Designing a nanobody against a RelE/ParE family toxin

An aspartate at the end of a helix placed a negative charge beside a stretch of alanines and larger hydrophobic residues. This was the binding site on the target, a bacterial RelE/ParE family toxin from a type II toxin-antitoxin system.

Target sequence: MTYRLEFTARSKAQLGKLPKNAQVRLAERIAALADDPRPPGSRKIKGHSDCYRIRWGDYRIVYTIVDKDLVVLVVCAGHRREVYERLASMEPTIRQLRREELD

Starting nanobody: QVQLVESGGGSVQAGGSLRLSCAASGVTSSTATMGWFRQAPGKQREFVAAINLVIDITYYADSVKGRFTITRDNAKNTMYLQMDSLKPEDTAVYYCNAKLFRSGGRKYDYWGQGTQVTVSS

Predicted starting complex, target first:
């Protein structure tokens, strides 16, 4: 079963601002999510609507999974010191996006 | 299975241009990178150019920057290498490559058969 990988405009812009080596390494890990959206190196983020994070070095990708539609939606990216503050500010937006995907 | 078929190779005089094509089949969302490598007789295979398909960023070897352009037509699953200002040093067999990344750290490399590019003085 293969998931579609989607990015919010904000997350794509955030990813593009990272150092090029981080972009490449995170992109490899994002690609692997199409095969398994909950790999051993992922962690579920408490308090957020079915959000998970994967990492490389000091950098993180936060994504949500919509199993009904077989979608992995990347919602933010950044340095570990910034990414969770970004996620907290996005929680209402993430809940809305998930409601639209789930019905 | 990913299958890659190159075309567009041939002979050209120095200063000329060629465009290589790589038709891909079996490509999935796990395909993170597509690119070109080349190998001249008696030399190691070397990187030429690549596209990261996840983030849409291109990369070039220093020896080809400004002369080569890699592009992709997503609708046709075809990647192109436009080679301008060709030099005799660009003479090699050019190989298309795809890299897939799956869960558990699994990595797969797929290669085309190669296409000959010959640049004469």
């Amino acid at each position: 079963m293969t998931y579609r990988l989607e990015f919010t405009a904000r997350s794509k812009a955030q990813l593009g601002k990272l150092p090029k080596n981080a972009q490449v390494r995170l992109a490899e890990r994002i690609a692997a999510l199409a095969d398994d959206p909950r790999p051993p190196g992922s962690r579920k983020i408490k308090g957020h609507s079915d959000c998970y994070r994967i990492r490389w070095g000091d950098y993180r990708i936060v994504y949500t999974i919509v199993d009904k539609d077989l979608v992995v939606l990347v919602v933010c990216a950044g340095h570990r010191r910034e990414v969770y503050e970004r996620l907290a500010s996005m929680e209402p937006t993430i809940r809305q996006l998930r409601r639209e995907e789930l019905d | 299975q990913v299958q890659l078929v190159e075309s567009g190779g041939g002979s050209v005089q120095a200063g000329g241009s060629l465009r290589l094509s790589c038709a891909a089949s079996g490509v999935t969302s796990s395909t993170a990178t597509m690119g070109w490598f080349r190998q001249a007789p008696g030399k190691q295979r070397e990187f030429v150019a690549a596209i990261n398909l996840v983030i849409d960023i291109t990369y070039y070897a220093d020896s080809v920057k400004g002369r080569f352009t890699i592009t992709r037509d997503n609708a046709k699953n075809t990647m192109y290498l436009q080679m301008d200002s060709l030099k005799p040093e660009d003479t090699a067999v050019y190989y298309c490559n795809a890299k897939l990344f799956r869960s558990g750290g699994r990595k797969y490399d797929y290669w085309g058969q190669g296409t000959q590019v010959t640049v004469s003085s």

Residues were numbered sequentially along each chain, not by an antibody scheme. All structures and binding outcomes were predictions, with no measurements behind them.

At the start, that aspartate, target D35, met binder R102, S103 and R106 in CDR3. In CDR2, binder V54 and I55 lay against a patch that included target F7, L15 and A27, while CDR1 reached target L5. Each round was made from the running best and compared with it.

Round 1. Y59F, in CDR2, was expected to give a stronger binder and was carried forward. Both rings rested on target V24. Removing a hydroxyl may have suited that nonpolar neighbour, but the unchanged contacts did not explain the gain.

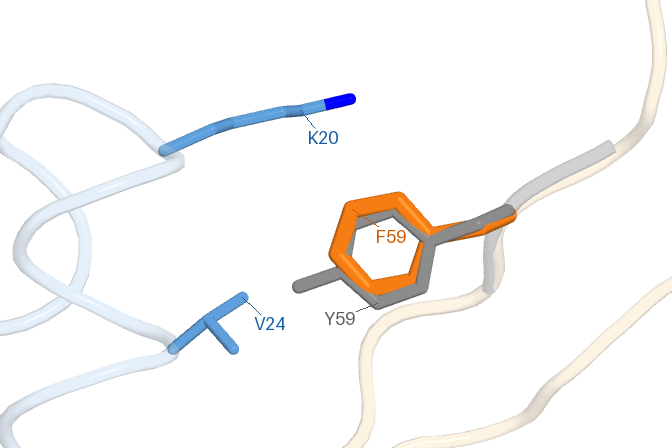
Binder Y59F beside target K20 and V24, with the old side chain gray, the new one orange and target residues blue. The close-ups each come from a single predicted structure, whose polar contacts are dashed; the discussion ignores those that don't recur across predictions.

Round 2. With L100K in CDR3, the design was predicted to bind more strongly and became the running best. The leucine had made no steady contact, whereas the lysine formed a salt bridge with target D35. That aspartate also gained a hydrogen bond from binder S30 and lost its bonds to binder S103 and R106. Position 100 seemed the better place from which to pair with its charge.

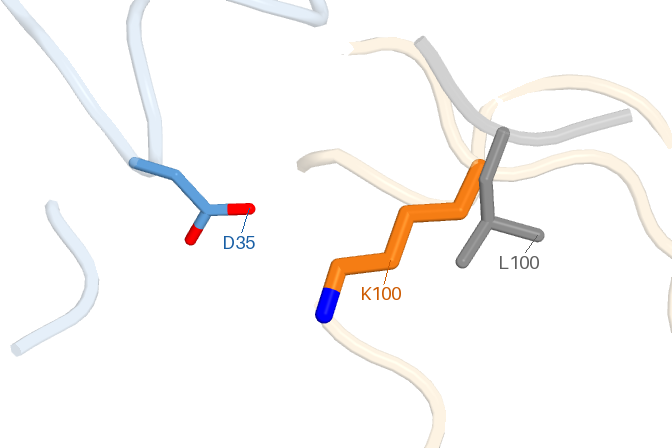
Binder L100K with target D35.

Round 3. V54F, in CDR2, was expected to make a weaker binder and was dropped. The ring reached target L5 and A31, and its backbone hydrogen-bonded to target K12. However, binder D56 lost its salt bridge to that lysine, and binder I55 left target V24 and A27. These neighbouring losses may have outweighed the added packing.

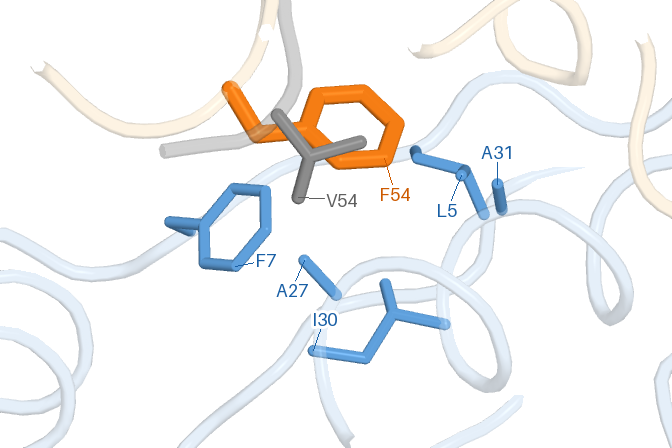
Binder V54F among target L5, F7, A27, I30 and A31.

Round 4. The CDR3 substitution F101Y strengthened predicted binding and was kept. The tyrosine preserved the packing against target E28 and A31 and extended it to target A32, a plausible source of the gain.

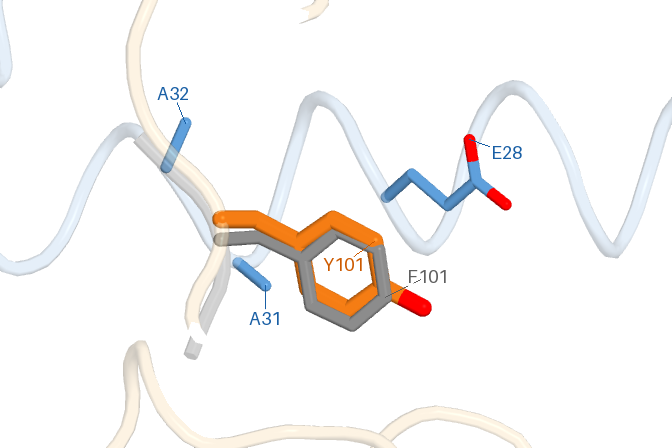
Binder F101Y with target E28, A31 and A32.

Round 5. Combining A32V, I55V, R102T and S103T gave a design expected to be a far weaker binder, which was discarded. Beforehand, binder I55 had nestled against target L15, Q23, V24 and A27, while the other replaced residues only grazed the surface. The variant could not be placed reliably on the target, so its contacts offered no explanation.

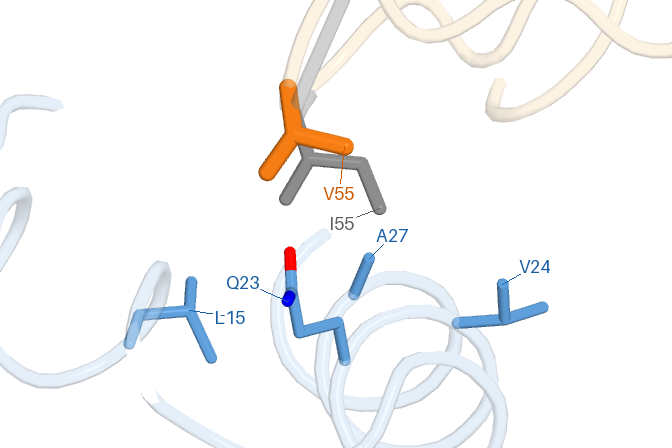
Binder I55V, overlaid on the earlier design's pose, with target L15, Q23, V24 and A27.

Round 6. T31V, A32L and S103W together were predicted to weaken binding, so the running best stood. Binder position 31 still made no steady contact, L32 settled on target A27, E28 and A31, and the tryptophan spread across target R29, A32, P39, G41 and I54. Meanwhile, binder V54 lost target F7, and binder Y101 lost target A31 and A32. New packing apparently came at the expense of old, though no single substitution could be blamed.

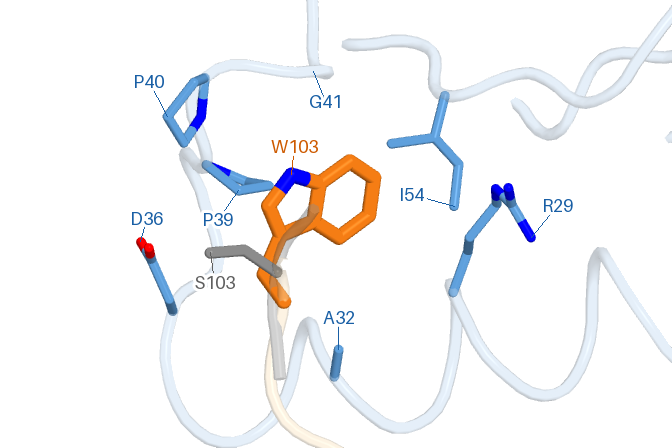
Binder S103W with target R29, A32, D36, P39, P40, G41 and I54.

Round 7. A design carrying S30G, V54F, R102Y and S103W was expected to be a stronger binder and became the running best. Binder F54 covered target L5, F7, A27, I30 and A31, and this time binder I55 kept its contacts. The tryptophan took the same site as in round 6. The glycine gave up the serine's hydrogen bond to target D35, and binder Y102 made only light contact. Both large rings had appeared in rejected designs, so their value probably depended on the surrounding residues.

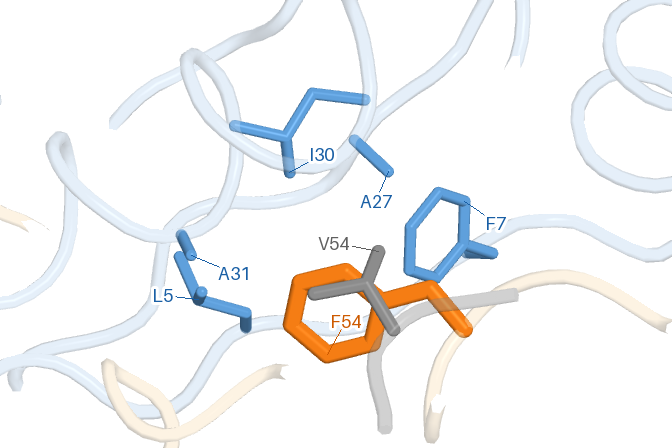
Binder V54F against target L5, F7, A27, I30 and A31.

Round 8. With S29A, Y101D and Y102I, a far weaker binder was expected, and the set was rejected. No dependable model of the complex emerged. Binder S29 had hydrogen-bonded to the backbone of target Y3 and L5, which an alanine side chain cannot do. The aspartate also replaced a ring next to target E28, where like charges could repel. Either might have contributed.

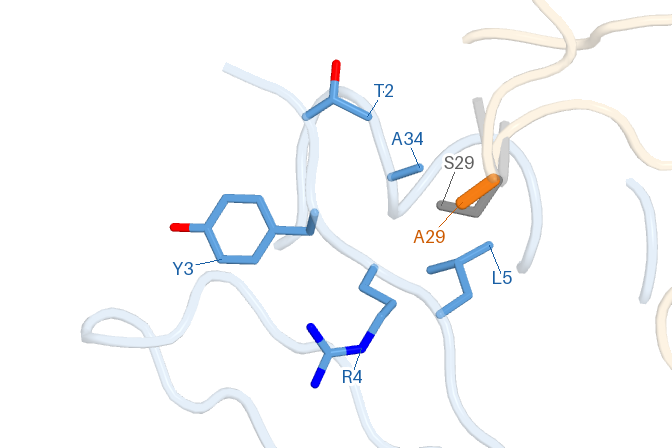
Binder S29A near target T2, Y3, R4, L5 and A34.

Round 9. F54D alone made predicted binding far weaker and was not kept. The phenylalanine had occupied the hydrophobic patch around target L5, F7 and I30, whereas the variant had no convincing bound position. A short, charged side chain probably both lost that packing and resisted burial.

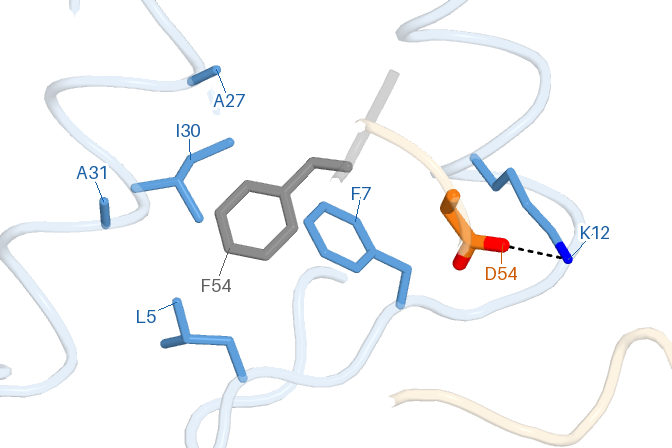
Binder F54D with target L5, F7, K12, A27, I30 and A31.

Round 10. S29Y, G30Y, Y101F and Y102F produced a design expected to be a much weaker binder, leaving the running best unchanged. Binder Y30 found target T2 and A34, but binder Y29 merely brushed target L5, without the serine's hydrogen bonds. Binder F101 lost target A31, and position 102 stayed peripheral. Bulky rings may have fitted this part of CDR1 poorly, although the round did not isolate them.

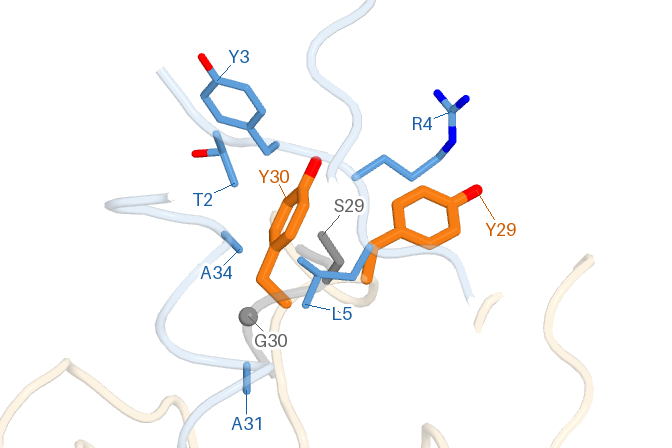
Binder S29Y and G30Y with target T2, Y3, R4, L5, A31 and A34.

Round 11. After G30D, I57V and W103A, predicted binding fell sharply, and the variant was set aside. Its placement was too uncertain to read contacts from. Plausible costs included removing the tryptophan's broad surface, shortening the isoleucine that lay on target K20 and Q23, and bringing an acid near target D35.

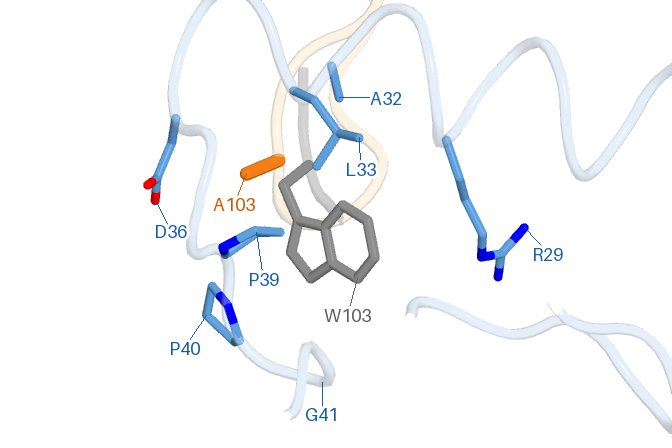
Binder W103A with target R29, A32, L33, D36, P39, P40 and G41.

Round 12. Y101F by itself left expected binding about the same, and the tyrosine stayed. The ring held on to target E28 but lost target A31, while binder T28 and S29 each gave up some contact. Neither those interactions nor the hydroxyl seemed essential here.

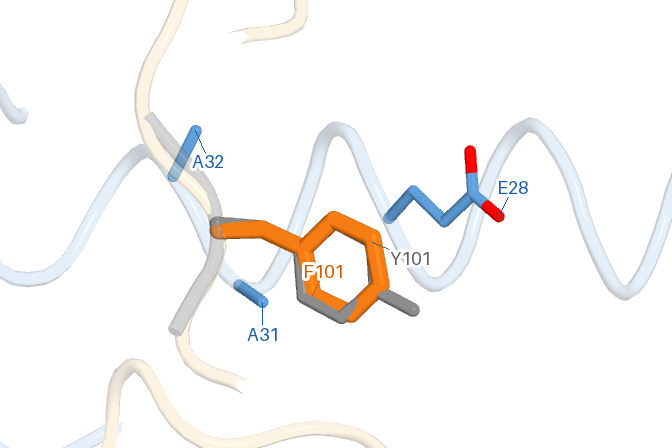
Binder Y101F beside target E28, A31 and A32.

Round 13. The combination of G30I, F54V, I55M and K100N was expected to yield a weaker binder and was dropped. The new isoleucine reached target A34 and D35, and the methionine traded target V24 and A27 for K12. The valine covered less of the hydrophobic patch, and the asparagine lost the salt bridge to target D35. These last changes were likely costs, but their effects could not be separated.

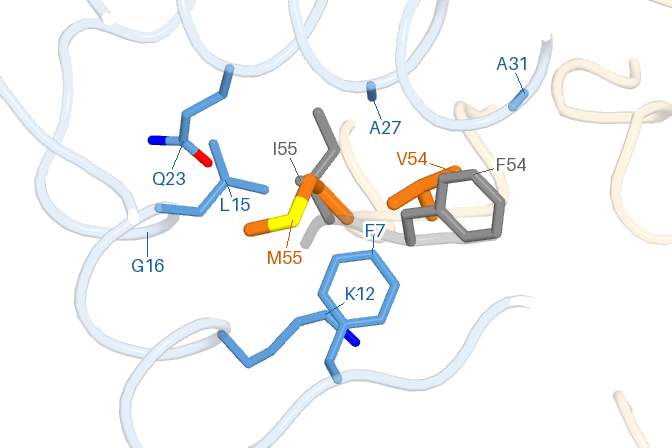
Binder F54V and I55M with target F7, K12, L15, Q23, A27 and A31.

Round 14. For W103F, the prediction was a weaker binder, so the tryptophan remained. The smaller ring sat on target P39 and P40 but no longer reached target R29, A32, G41 or I54, and some CDR1 contacts also went. This site appeared to need the span of the indole as well as its aromatic character.

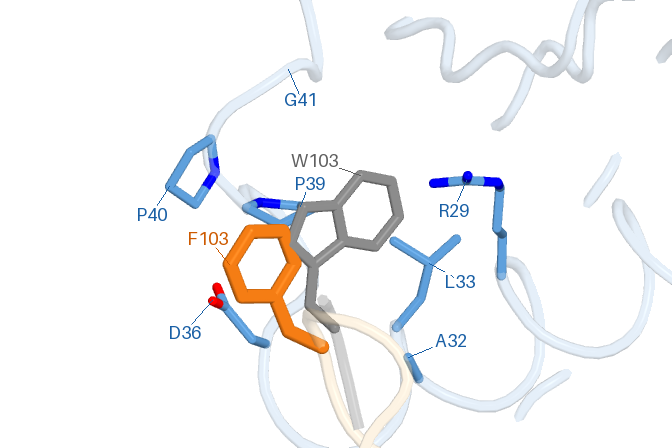
Binder W103F with target R29, A32, L33, D36, P39, P40 and G41.

Round 15. A32L, I55V and F59Y were together expected to make a stronger binder and were carried forward. Where binder A32 had only skimmed the helix, leucine packed against target A27, E28 and A31. Binder V55 kept target L15 and Q23 but lost V24 and A27, and either ring at binder position 59 scarcely reached target V24. Binder Y102 also closed onto target D35. The added helix packing may have outweighed the losses, which included packing by binder T28 and S29.

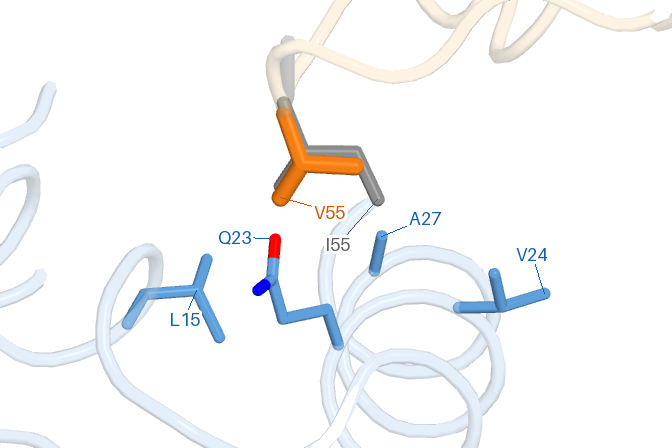
Binder I55V with target L15, Q23, V24 and A27.

Round 16. On this background, Y101F was expected to bind about equally well and was not adopted. Both rings lay against target E28. Tyrosine's advantage in round 4 may have depended on its contact with target A32, which had been lost in round 7.

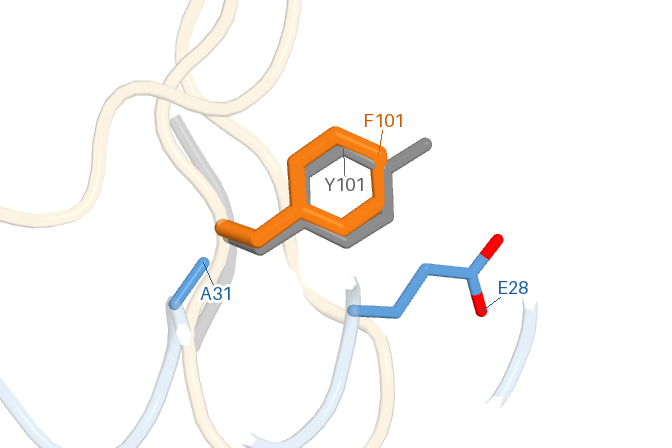
Binder Y101F with target E28 and A31.

The best design overall came from round 15 and was expected to be a far stronger binder than the start, with a confidently modelled interface. It carried S30G, A32L, V54F, I55V, L100K, F101Y, R102Y and S103W, with position 59 back at tyrosine.

Final sequence: QVQLVESGGGSVQAGGSLRLSCAASGVTSGTLTMGWFRQAPGKQREFVAAINLFVDITYYADSVKGRFTITRDNAKNTMYLQMDSLKPEDTAVYYCNAKKYYWGGRKYDYWGQGTQVTVSS

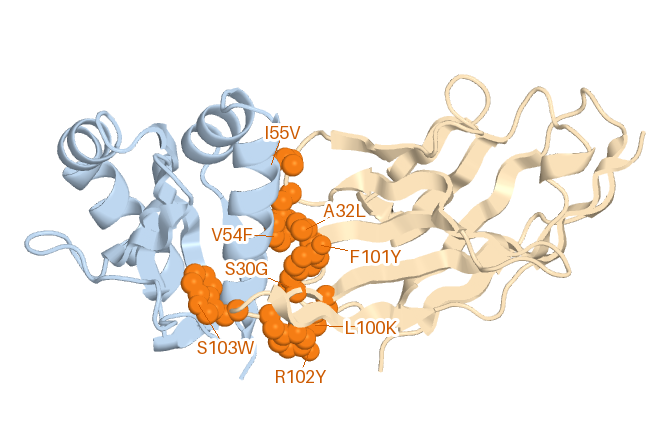
The whole final complex, with the target pale blue, the binder pale orange and side chains that differ from the start as orange spheres.

The predictions favored a binder with large hydrophobic anchors and a well-placed positive charge. Binder F54 covered the patch formed by target L5, F7, A27, I30 and A31, binder W103 spanned the target helix and the loop around P39, and binder K100 paired with target D35. Supporting these were a leucine at binder position 32, aliphatic side chains at 55 and 57, either tyrosine or phenylalanine at 101, and a small hydrogen-bonding residue at 29.

The predictions disfavored an acid at binder position 54 and a smaller ring at 103. Less certainly, because they were tried only in combination, acids at 30 or 101 and bulky residues at 29 or 30 were also best avoided. Added bulk was favored only in some combinations, apparently those in which it cost the neighbouring contacts less than it gained.